# A minibinder for a Pasteurellaceae plasmid stabilisation system protein

The binder covers two helices of this plasmid stabilisation system protein, along with their connecting loop and the edge of a strand. The surface mixes aliphatic and aromatic side chains with polar and charged ones. The starting design, 94 residues long, meets it with helices 1 and 2.

Target sequence: MPKSWELSLTARSNVIEILQSVEDYTGHWLSAVSLWEQLQNKLDLIAFMPTIGRRREDGTLETFCRNYRIVYEIHLEKVYIITIIHSRRLYPRPS

Starting binder: EEEEEEEEKIDPKILKRFPRLANLLKFILSSAKEIKKNGKFNKEEKKKFSPAFKFAQKLWDYLERRIQKHKNKEASELMKKAKNILDKVKKFLQ

All structures and changes in binding here are predictions, not measurements. Each mutant is made from the best design so far and compared with it, and every swap is in the binder.

## L24Y

What does a tyrosine do at this helix 1 position? Predicted affinity is lower. The leucine rests against target W36, and the tyrosine adds target L19, but binder E45 loses its hydrogen bond to target S13. The larger ring may disturb the fit elsewhere.

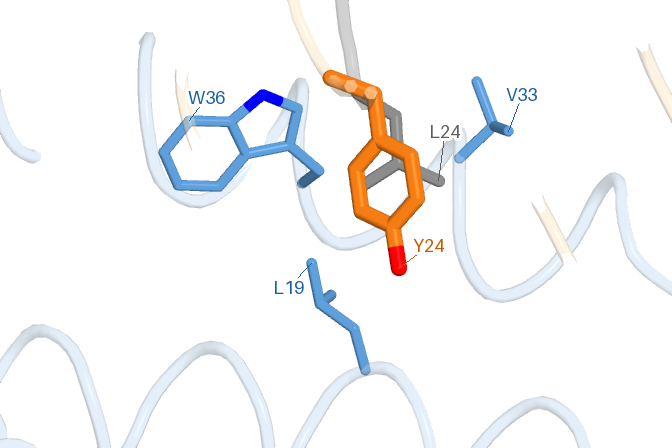
L24Y by target L19, V33 and W36, with the old side chain gray, the new one orange and target residues blue. In every panel, a dashed line is a polar contact in that particular model; the text follows the consensus of the predictions, so the two can differ.

## E45D

What follows from shortening this helix 2 glutamate? The mutant is predicted to bind more weakly. Aspartate keeps the charge but apparently cannot reach target S13, the glutamate's hydrogen-bond partner. Binder K48 also loses its salt bridge to target E17.

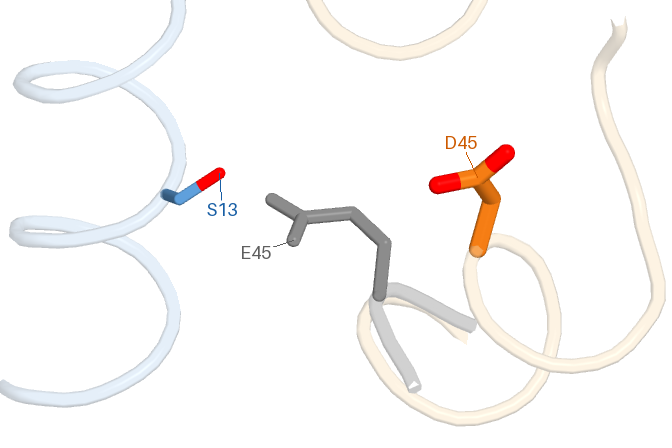
E45D beside target S13.

## N23D and E77K

How does an acid in helix 1 combine with a lysine in helix 3? The pair ranks far worse, with no reliable bound arrangement. Binder N23 only grazes target W36 and Q40, and binder E77 makes no lasting contact, so the contacts leave this unexplained.

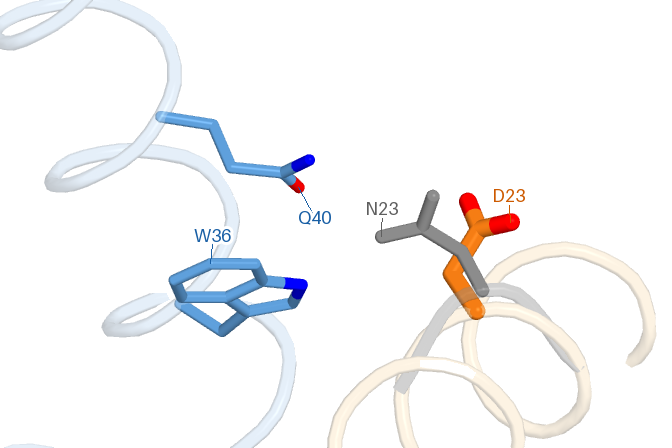
N23D near target W36 and Q40, overlaid on the earlier pose.

## F27N and S30D

What comes of these polar swaps in helix 1? They are strongly disfavored by the calculation, which cannot place the binder confidently. Binder F27 nestles among target L7, V15, I16 and W36, a hydrophobic patch that asparagine would probably cover poorly. Binder S30 only brushes target R12, though its swap may also contribute.

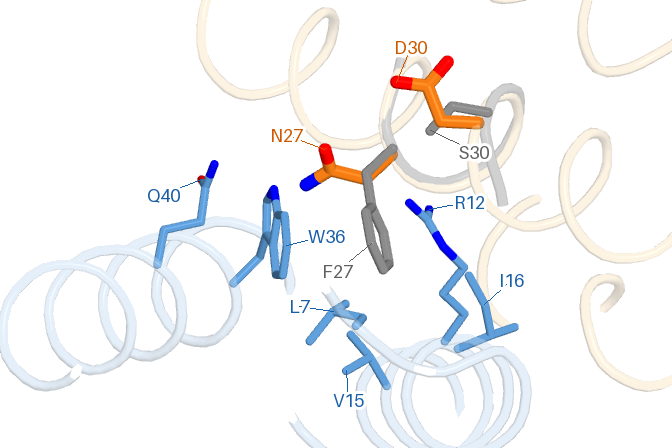
F27N and S30D near target L7, R12, V15, I16 and W36, overlaid on the earlier pose.

## L21M and K40F

What about methionine in helix 1 with phenylalanine in a loop? Together they are predicted to impair binding. Neither holds a target contact, whereas the old lysine skims target L9. The bond from binder E45 to target S13 disappears, suggesting an indirect effect.

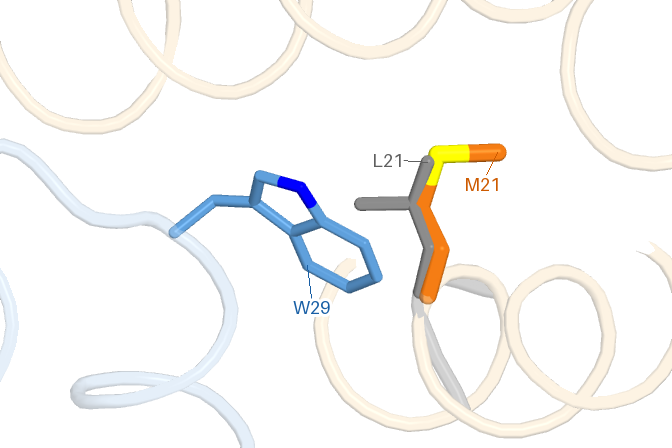
L21M near target W29.

## R20K and F27W

How do a different base and a larger ring fare in helix 1? Predicted affinity is much lower, and the binder's placement becomes uncertain. Binder R20 lies across target V33 and forms a salt bridge with target E37. Lysine may fit there less well, or tryptophan may crowd the patch that binder F27 fills.

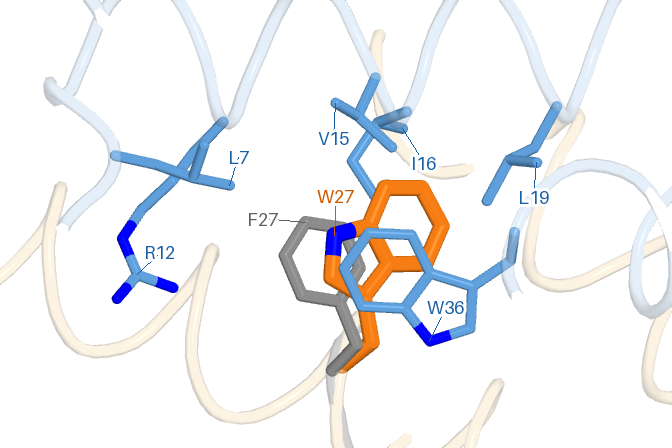
F27W among target L7, V15, I16, L19 and W36, overlaid on the earlier pose.

## P51K

What happens when lysine replaces this helix 2 proline? The swap is predicted to improve binding. Lysine keeps the proline's contact with target Q20 and adds a salt bridge to target D24, while binder K48 gains contacts with target S13 and I16. A long, positive side chain plausibly suits this acidic stretch. P51K is carried forward.

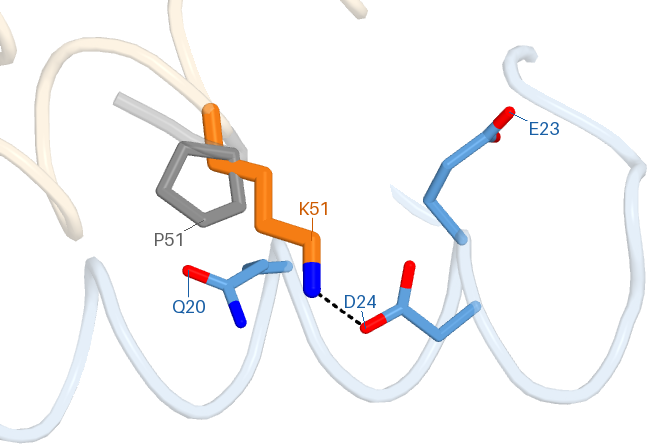
P51K beside target Q20, E23 and D24.

## S31T

Does an extra methyl group matter here in helix 1? The mutant ranks worse. Threonine, like serine, touches and hydrogen-bonds to target R12, but binder E45 loses target S13. The branched side chain may fit less comfortably.

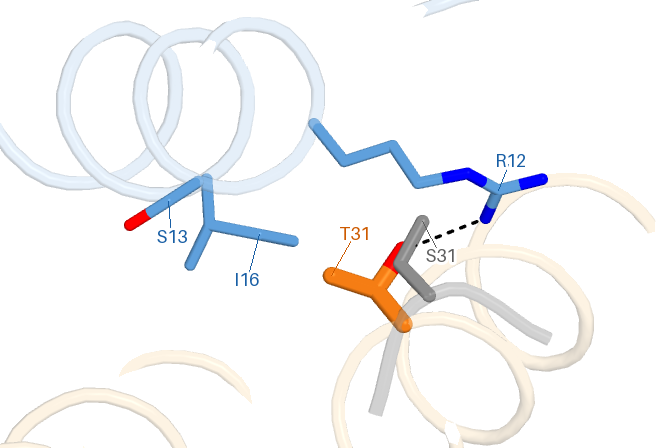
S31T beside target R12, S13 and I16.

## I28T and F49E

What if both helices trade a hydrophobic residue for a polar one? The mutant is predicted to bind far more weakly and has no dependable pose. Binder F49 leans on target I16, which binder I28 just reaches. The swaps probably strip nonpolar cover from that residue, though their shares cannot be separated.

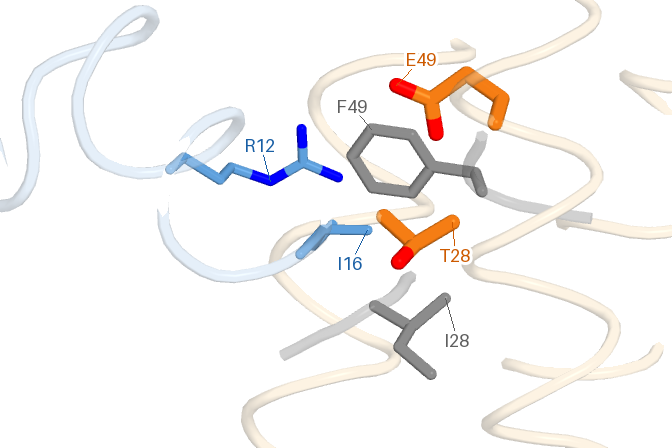
I28T and F49E near target R12 and I16, overlaid on the earlier pose.

## I35K

What does lysine do in place of this helix 1 isoleucine? Predicted affinity is about the same. The isoleucine is by now only marginally in touch with target L9 and S13, and lysine makes no stable contact. The swap is not kept.

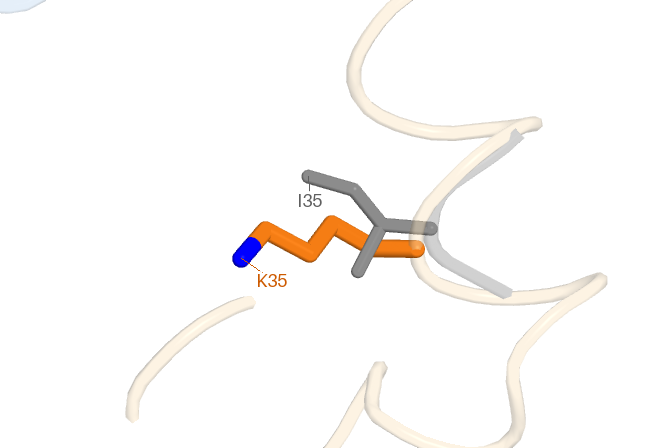
I35K, with the old binder overlaid on the new pose.

## A56K and I67V

How do these helix 2 swaps work together? The pair is favored by the calculation. Unlike alanine, the lysine reaches the target, forming a salt bridge with its E23. Position 67 stays out of contact. Binder R20 gains a hydrogen bond to target S34, and binder L24 gains target A32 and V33. The new charge pair is a plausible cause, but neither swap is tested alone. Both are carried forward.

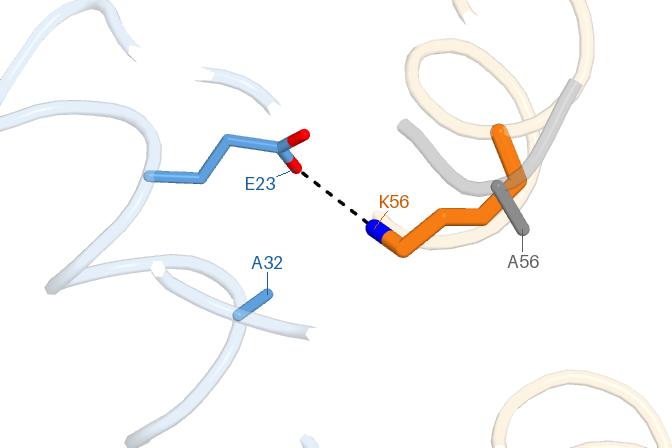
A56K near target E23 and A32.

## K48F

What does an aromatic ring do at this helix 2 position? It is predicted to impair binding severely, leaving no convincing complex. The lysine hydrogen-bonds to target S13, lies against target I16 and pairs with target E17. Phenylalanine could supply packing, but neither polar interaction.

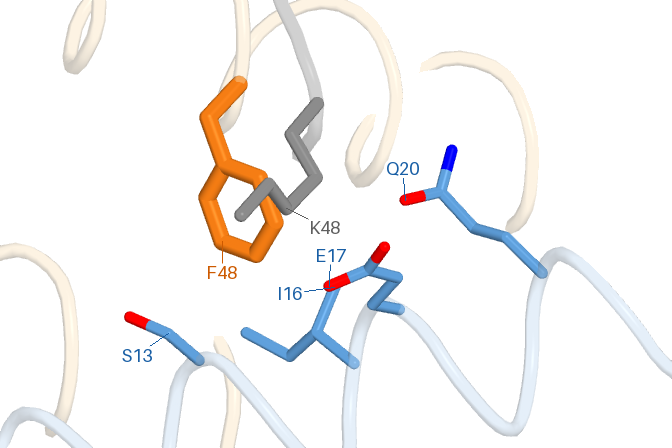
K48F beside target S13, I16, E17 and Q20.

## F41Y and R66E

What follows from a loop tyrosine and a charge reversal in helix 2? Predicted affinity is lower. Neither position holds the target before or after. Binder L24 slips off target A32, but the cause is unclear.

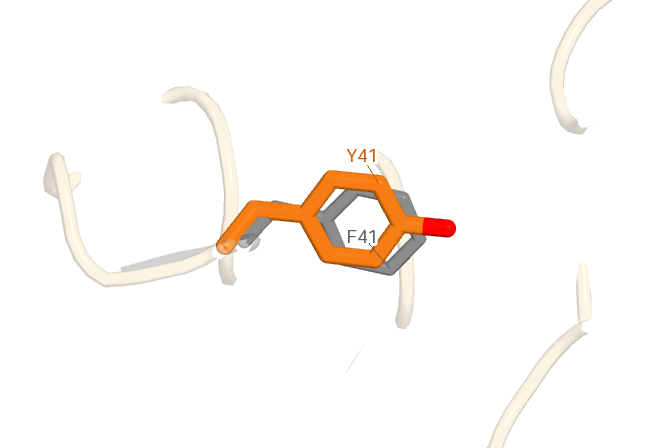
F41Y, with no target residue close enough to draw.

## S31T in the new background

How does threonine fare now that A56K and I67V are present? It ranks far worse. It keeps the serine's bond to target R12 and also touches target I16, but the binder shifts, and its R20 and L24 lose target S34 and A32, respectively. The methyl group may be pushing the surfaces out of register.

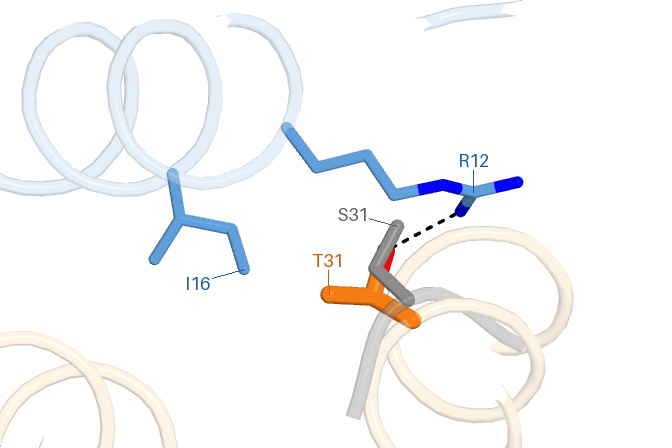
S31T beside target R12 and I16.

## S31T and S50L

Does a leucine in helix 2 change that picture? This mutant too is strongly disfavored by the calculation, with no trustworthy pose. Binder S50 has no regular target partner. S31T alone already carries a large predicted cost, so the leucine's part is unknown.

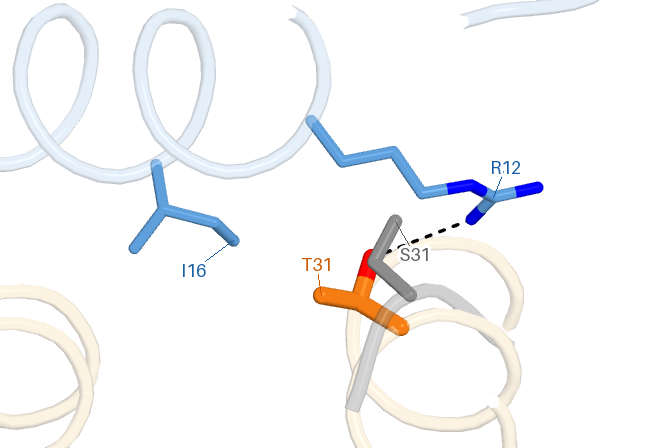
S31T, from the double mutant, near target R12 and I16.

## E45S

What about a small, neutral residue at this helix 2 position? Predicted affinity is far lower, and no clear binding arrangement emerges. Serine, like aspartate, is probably too short to replace the glutamate's hydrogen bond to target S13.

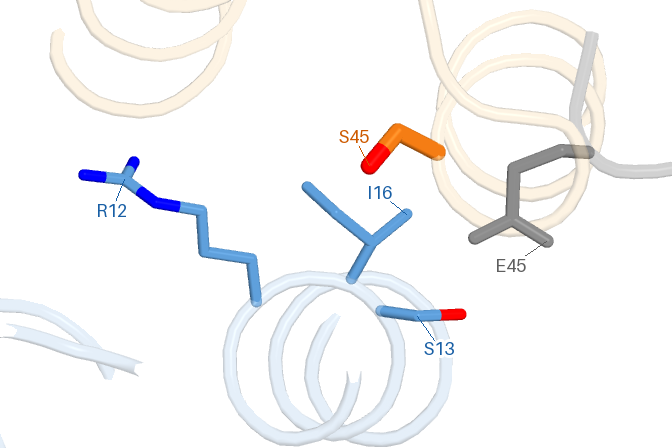
E45S near target R12, S13 and I16, overlaid on the earlier pose.

## R20K and R66E

How do these previously tried swaps behave together? The mutant is predicted to bind more weakly. Lysine keeps the arginine's contacts with target V33 and E37, salt bridge included, but loses the hydrogen bond to target S34. Position 66 makes no contact, yet R66E appears in another lower-ranking mutant, so either swap could be responsible.

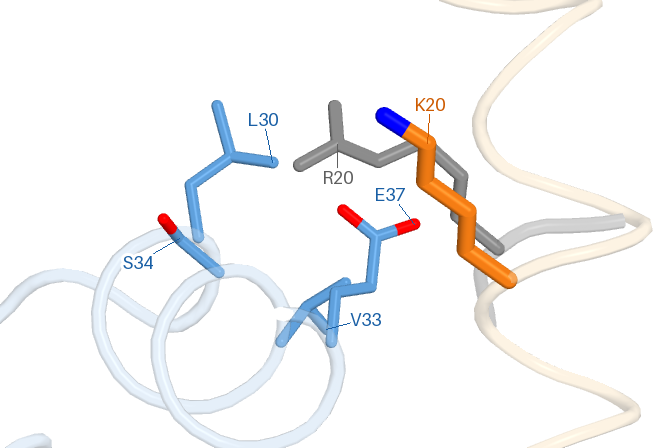
R20K beside target L30, V33, S34 and E37.

## K16R

What does exchanging lysine for arginine do here in helix 1? The mutant ranks about level and is not kept. Neither side chain engages the target consistently, which may explain the tolerance.

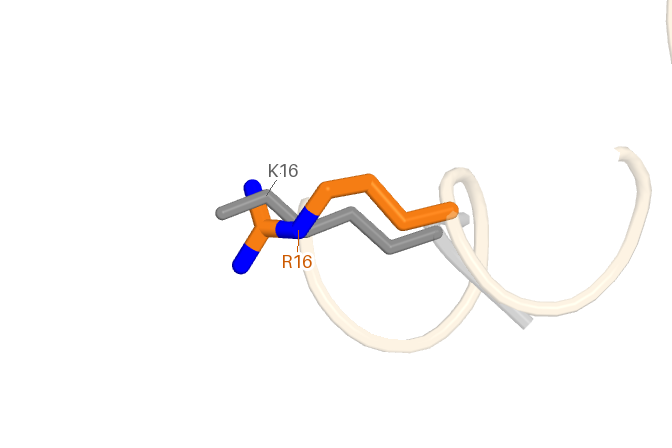
K16R, with no target residue close enough to draw.

## R17K

And the opposite exchange, one position along? It is predicted to impair binding greatly. Arginine rests on target L30, while lysine finds no lasting partner. The binder moves, losing contacts with target S13, A32 and S34. Arginine's longer, flat-ended side chain may steady this edge of the interface.

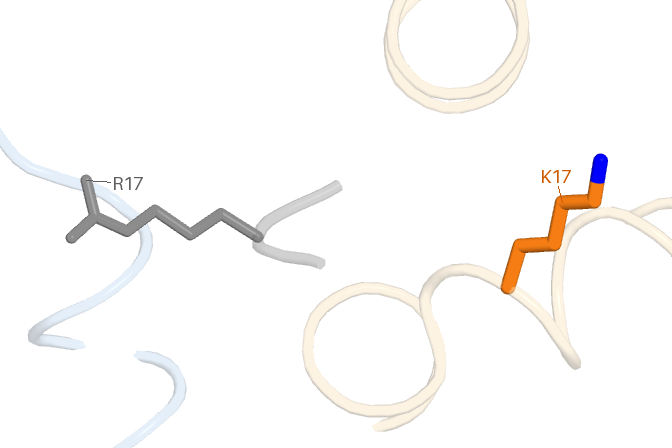
R17K, with the old binder overlaid on the new pose.

## What this target wants from a binder

The best design overall carries P51K, A56K and I67V. It ranks far better than the start, and its interface is confidently predicted.

Final binder: EEEEEEEEKIDPKILKRFPRLANLLKFILSSAKEIKKNGKFNKEEKKKFSKAFKFKQKLWDYLERRVQKHKNKEASELMKKAKNILDKVKKFLQ

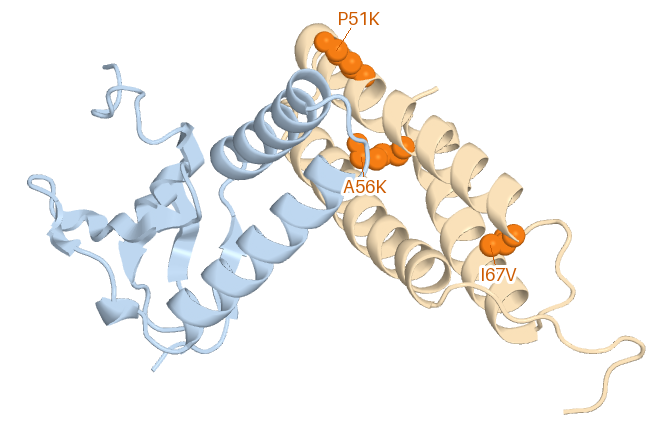
The final complex, with the target pale blue, the binder pale orange and the changed side chains as orange spheres.

The predictions favor a hydrophobic center: binder F27 on target L7, V15, I16 and W36, binder L24 on target A32, V33 and W36, and binder F49 on target I16. Mutants with larger rings at 24 or 27, or polar residues at 27 or 49, all rank worse, although only L24Y is tested alone.

Around that center, they favor long side chains with suitable partners: binder R17 on target L30, binder R20 at target S34 and E37, binder E45 at target S13, and binder K48 at target S13 and E17. Binder position 31 does better with a small serine against target R12 than with threonine.

The predicted gains come with lysines on helix 2 facing the target's Q20, E23 and D24. In the final model, binder K56 pairs with target E23, while binder K51 touches target Q20 without its earlier salt bridge.

The calculations argue against shortening binder E45, making binder K48 aromatic, or assuming that a similar residue is a safe substitute, as S31T and R17K show.